The target, an integrase/recombinase from Salmonella enterica (possibly one domain of it): MKANPAKGVSAPKAPRHLPKNIDVDDVNRLLDIDLNDPLAVRDRAMLEVMYGAGLRLSELVGLDIKHLDLDTGEVWVMGKGSKERRLPIGRNAVTWIEHWLDLRGLFASDEEALFLSKLGKRIFRA

The starting binder, a nanobody: QVQLQESGGGLVQAGGSLRLSCTASGRSISNFIIGWFRQAPGKDREFVAAIFRFDGITDNAGSVKGRFTISRDNAKNTVYLQMNSLKPEDTAVYYCAALKIGSVRRASDYEYWGQGTQVTVSS

Structure prediction before any mutation:
Amino acid sequence: MKANPAKGVSAPKAPRHLPKNIDVDDVNRLLDIDLNDPLAVRDRAMLEVMYGAGLRLSELVGLDIKHLDLDTGEVWVMGKGSKERRLPIGRNAVTWIEHWLDLRGLFASDEEALFLSKLGKRIFRA
Amino acid sequence: QVQLQESGGGLVQAGGSLRLSCTASGRSISNFIIGWFRQAPGKDREFVAAIFRFDGITDNAGSVKGRFTISRDNAKNTVYLQMNSLKPEDTAVYYCAALKIGSVRRASDYEYWGQGTQVTVSS
Repeated sequence: MKANPAKGVSAPKAPRHLPKNIDVDDVNRLLDIDLNDPLAVRDRAMLEVMYGAGLRLSELVGLDIKHLDLDTGEVWVMGKGSKERRLPIGRNAVTWIEHWLDLRGLFASDEEALFLSKLGKRIFRA
Repeated sequence: QVQLQESGGGLVQAGGSLRLSCTASGRSISNFIIGWFRQAPGKDREFVAAIFRFDGITDNAGSVKGRFTISRDNAKNTVYLQMNSLKPEDTAVYYCAALKIGSVRRASDYEYWGQGTQVTVSS
């Protein structure tokens, strides 16, 4: 690890979405994450939710903890016209969210956002 | 719905060691982050260390890093705090606490608390 990873969390873009034609080797490389790296666990959980539920990046970033139902394996997002959409996310996403919710405690403060930056704010907040 | 009980406190000379235990009943500690906090007379309760639910991940306050090691034994429903190289400033009542979701270092986010065990480090 380089001596200056301190800004590694500042606005590195999570994938906007998993491209439908992404190389399988690239996906496998992205999914081979060190479980002791909290931000890597976060990024893996983000990818799994985006892929499993077909979310756009803006919808993913907008998820709050209350939008999860881990017992049913669903997330709910606000669609156009203020209509709620309930979307399955799959078993892998649930597993990675549980790992992330654990490590989220290293960054959390007074926040409702599911996915946080290193500074404990909604990820990618301007 | 979970009751926590600390044990293992006592009087020890500076440079010595103690191991504290936090044993839960009612529910499994595998569902919680377990943290240790301490409170010296006239001071606020401060974070010491926490162990996360998964993969043996821990977080230690800077003041105890390298000296204290936290571990978990889910089969015994117990978390341990091994305290080595103790100093007089480690003297405090030590509390364990359970957290579901929240900031690991913020005491107000912890839902369940033990009654505490006294640790006294003499010079």

The site consists of the target's helical residues Glu98, His99, Leu101, Asp102, Leu103, Gly105 and Leu106, together with Leu35, Asn36, Ala108, Ser109 and Asp110 in loops. Numbering runs sequentially along each chain, not by an antibody scheme. All structures and binding effects here come from computation, not experiment. Each mutant is compared with its parent, the best design so far.

What does F52Y do to the binder's CDR2, where Phe52 rests against the target's Asp102, Leu103 and Leu106? It is predicted to weaken binding sharply, and the mutant cannot be placed reliably. Tyrosine adds only a hydroxyl, which may find neither room nor a partner beside the leucines.

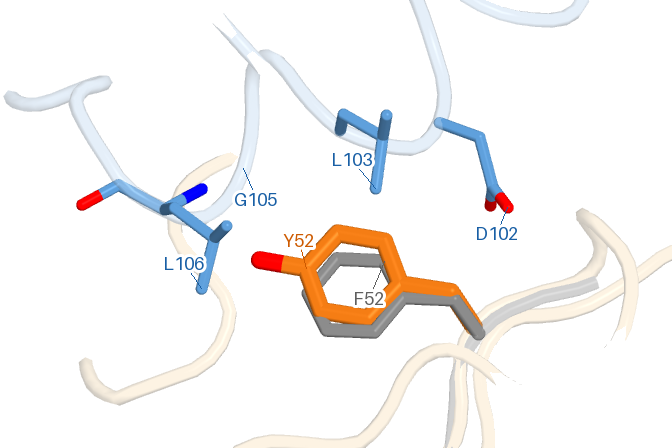
F52Y overlaid on the parent's pose by target Asp102, Leu103 and Leu106, with the old side chain gray, the new one orange and target residues blue. Only one of the repeated predictions is pictured each time, with dashes for its possible hydrogen bonds; some don't hold up in repeat predictions, and the text doesn't count them.

Binder Phe54 touches the target's His99 and Asp102, forming a backbone hydrogen bond to the latter, and binder Ile57 touches target Leu103. How do F54L and I57P fare together? Predicted affinity is far lower, with no dependable pose. Losing the ring could cost packing and proline could distort CDR2, but the effects cannot be separated.

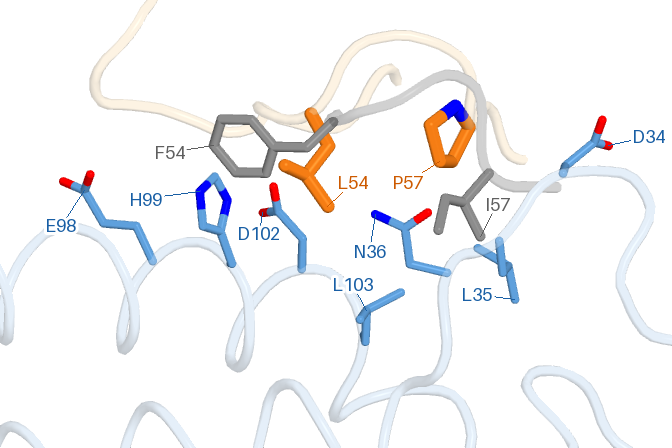
F54L and I57P near target Asn36, His99, Asp102 and Leu103.

What about R53G, which removes a CDR2 arginine that meets the target's Asp102 through packing, a salt bridge and a backbone hydrogen bond? This is expected to hurt badly, and no clear binding mode emerges. Glycine offers Asp102 no side chain and may loosen the loop.

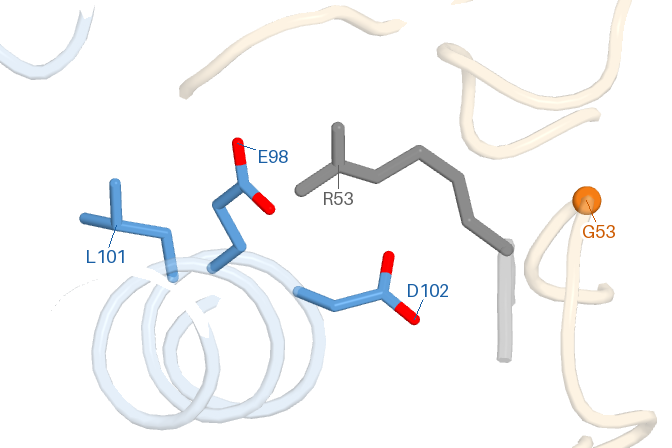
R53G overlaid on the parent's pose near target Glu98, Leu101 and Asp102.

And if R53K puts a lysine in place of that arginine facing Asp102? The mutation is expected to enhance affinity, and the mutant becomes the parent. Lys53 retains the packing and backbone hydrogen bond, though not the salt bridge. The contacts do not explain the gain, but they suggest that this salt bridge is dispensable.

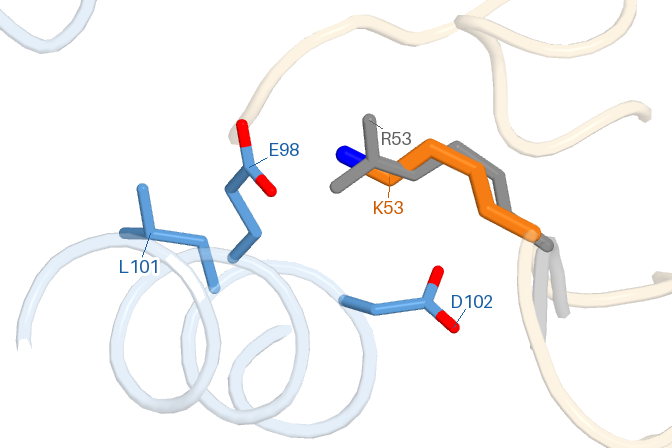
R53K beside target Glu98, Leu101 and Asp102.

In CDR3, binder Arg106 hydrogen-bonds to the backbone of target Ser109 and forms a salt bridge with Asp110. What happens when R106Y is paired with F52K, at the ring lying on target Asp102, Leu103 and Leu106? The pair is computed to be highly unfavorable, leaving the pose uncertain. One mutation removes a charge pair and the other brings a charge to a greasy patch, so either could be responsible.

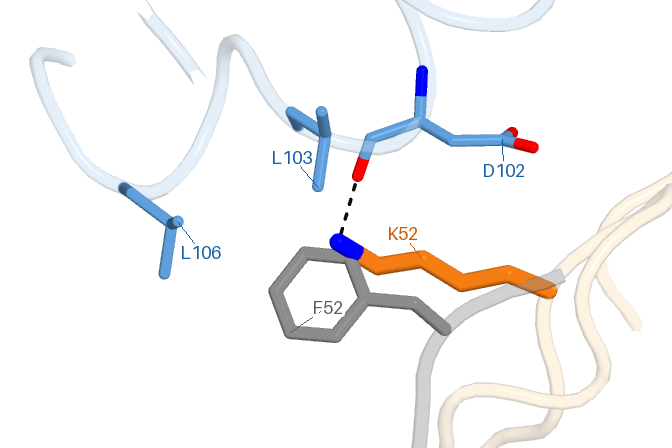
F52K, one of the paired mutations, with target Asp102, Leu103 and Leu106.

How does the binder respond to I33L and I57N, given that Ile33 in CDR1 contacts target Asp102 and Ile57 now lies against target Asn36 and Leu103? Predicted affinity is higher, and both mutations are carried forward. Leu33 only grazes Asp102. Asn57 keeps both packing partners and adds hydrogen bonds to Asn36 and the backbone of Leu35. Nearby, binder Asp55 gains a backbone hydrogen bond to Asn36 and a hydrogen bond to His99. This polar network plausibly helps, although the double mutant alone cannot assign credit.

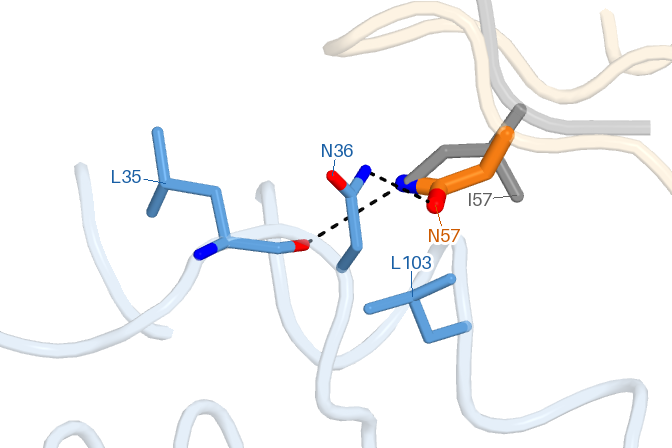
I57N with target Leu35, Asn36 and Leu103.

What if F52Y, again at the ring on target Asp102, Leu103 and Leu106, comes with R106W, replacing the arginine that touches target Ser109 and pairs with Asp110? Binding is predicted to weaken greatly, and the complex is poorly defined. Tryptophan cannot form the salt bridge, but F52Y alone was already costly in the starting design, so its share is unknown.

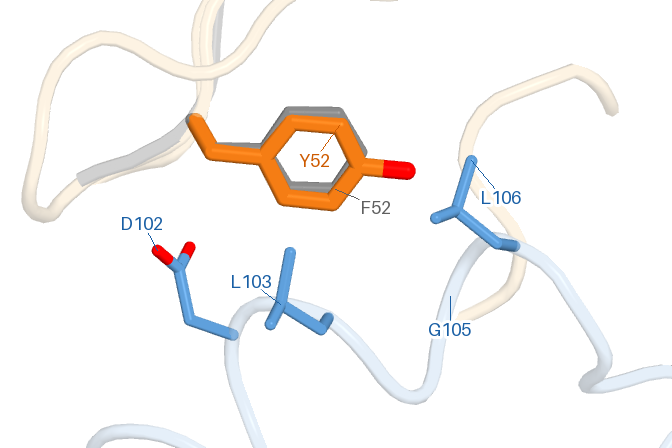
F52Y from this double mutant, overlaid on the parent's pose near target Asp102, Leu103 and Leu106.

Binder Lys53 lies against target Asp102 and makes a backbone hydrogen bond to it. Where does K53G lead? It is expected to reduce affinity steeply, with no convincing pose. Glycine has now fared poorly in place of both arginine and lysine, pointing to a need for either the side chain or a less flexible backbone.

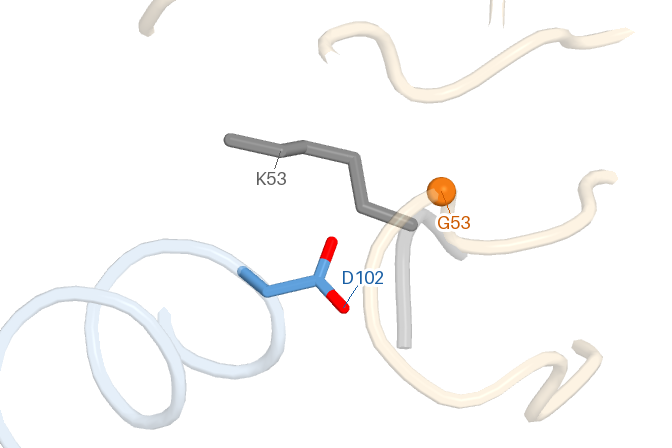
K53G overlaid on the parent's pose beside target Asp102.

What does F52K do by itself, exchanging the ring on target Asp102, Leu103 and Leu106 for a lysine? It is computed to be strongly unfavorable, and the mutant has no reliable placement. An acidic neighbor might seem to invite a positive charge, but the two leucines probably call for a broad nonpolar face. This mutation could account for the earlier loss with R106Y.

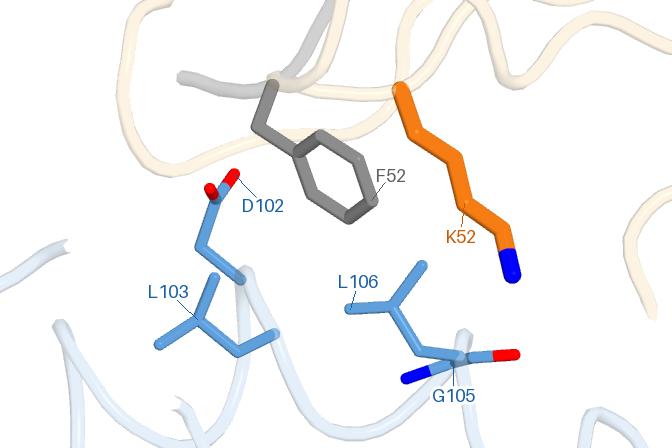
F52K near target Asp102, Leu103, Gly105 and Leu106.

Ser103 in the binder's CDR3 hydrogen-bonds to the backbone of target Ala108. How does S103E compare? Predicted affinity is much lower, and the binding mode is unresolved. Glutamate may be too long for this close approach, and its charge could be repelled by the target's Asp110.

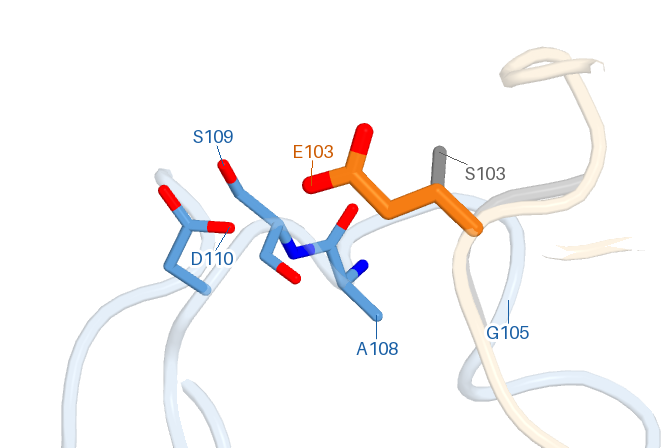
S103E overlaid on the parent's pose near target Ala108, Ser109 and Asp110.

What of S103L, which swaps the same serine, bonded to Ala108, for an uncharged side chain? This is expected to hurt considerably. The new leucine loses the hydrogen bond and only brushes the target's Gly105, Phe107, Ala108 and Ser109. Binder Asp55 also loses its backbone bond to Asn36, and binder Arg106 its packing on Ser109. Taken with S103E, this suggests that the position needs a small hydrogen-bonding group.

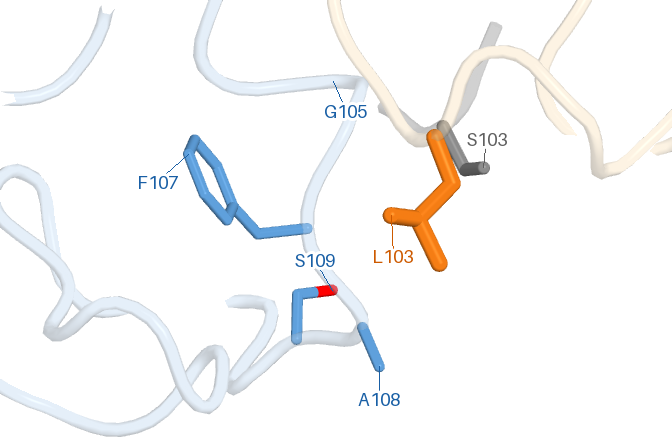
S103L among target Gly105, Phe107, Ala108 and Ser109.

How does F52R fare, putting arginine where the binder's ring meets target Asp102, Leu103 and Leu106? The mutation is predicted to weaken binding severely, and no trustworthy pose results. Arginine has a flat end, but like tyrosine and lysine it brings a polar group to a spot that apparently prefers hydrocarbon.

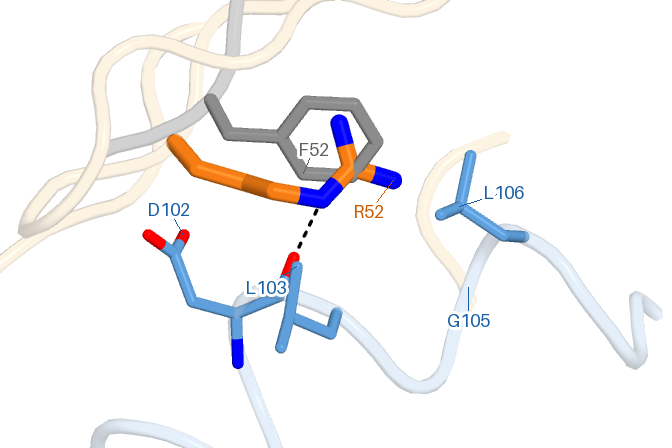
F52R near target Asp102, Leu103, Gly105 and Leu106.

What follows when K53A trims the binder's lysine, with its packing and backbone bond to target Asp102, to a methyl group? A large drop in affinity is expected, and the pose is again uncertain. Alanine is less flexible than glycine, so looseness alone is an unlikely explanation. The side chain's length, positive charge or both probably matter.

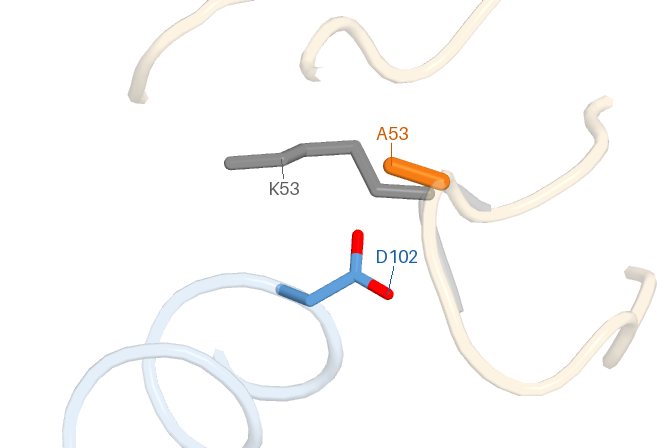
K53A overlaid on the parent's pose beside target Asp102.

Binder Leu33 makes only glancing contact with target Asp102. What is the effect of L33I, which restores the starting residue? Predicted affinity is essentially unchanged, and the parent keeps Leu33. Isoleucine regains the packing on Asp102 without evident benefit. This reversal suggests that I57N supplied the earlier pair's gain.

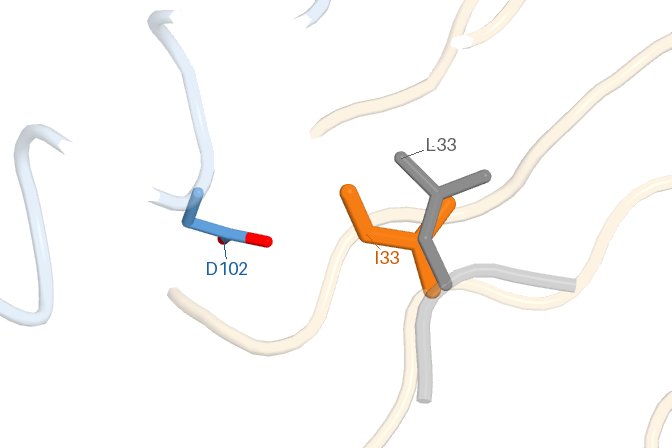
L33I next to target Asp102.

Gly102 in the binder's CDR3 lightly contacts the target's Gly105 and Ala108. What happens when G102T joins F52K, at the ring on target Asp102, Leu103 and Leu106? The combination is computed to be very unfavorable, with no well-defined complex. F52K does this on its own, so all we learn about threonine is that it does not compensate.

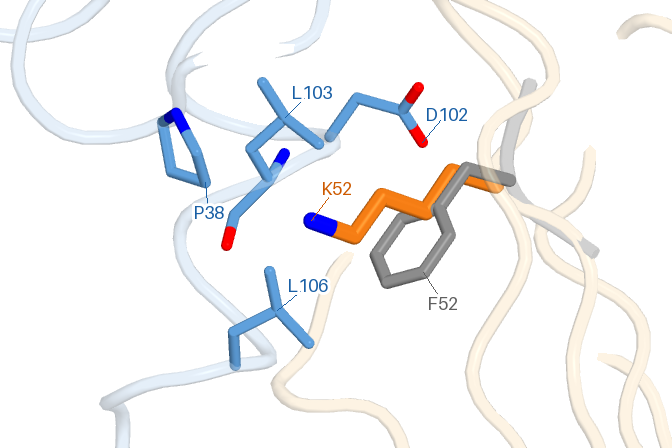
F52K from this double mutant, overlaid on the parent's pose near target Asp102, Leu103 and Leu106.

The best design carries I33L, R53K and I57N. Its predicted affinity is far higher than that of the starting binder, and its interface is modelled with moderate confidence.

Its sequence: QVQLQESGGGLVQAGGSLRLSCTASGRSISNFLIGWFRQAPGKDREFVAAIFKFDGNTDNAGSVKGRFTISRDNAKNTVYLQMNSLKPEDTAVYYCAALKIGSVRRASDYEYWGQGTQVTVSS

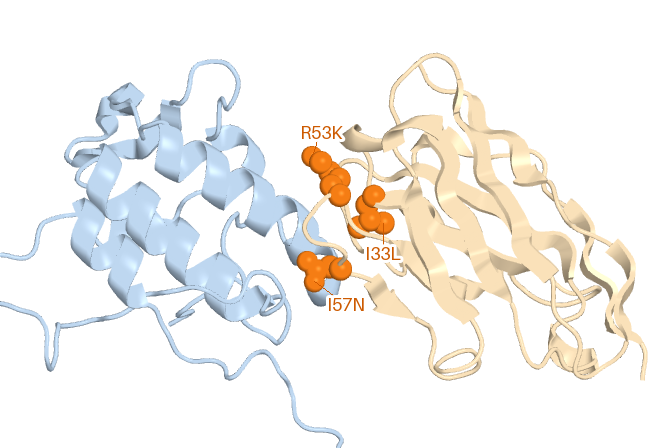
The whole final complex, with the target pale blue, the binder pale orange and side chains that differ from the start shown as orange spheres.

The predictions favor a binder whose CDR2 covers the target's Asp102, Leu103 and Leu106, with phenylalanine at 52 and a long, positive side chain at 53, lysine ahead of arginine. At 57 they favor asparagine, which hydrogen-bonds to the target's Leu35 and Asn36, while binder Asp55 engages Asn36 and His99. In CDR3 they favor a small serine at 103 to meet the backbone of Ala108. Position 33 accepts leucine or isoleucine.

Binder Phe54 against target Glu98, His99 and Asp102, and binder Arg106 paired with Asp110, are sensible to keep, although neither was changed alone. Binder Val104, sharing a backbone hydrogen bond with target Gly105, was never varied. The predictions argue against tyrosine or a positive charge at 52, glycine or alanine at 53, and larger residues such as glutamate or leucine at 103.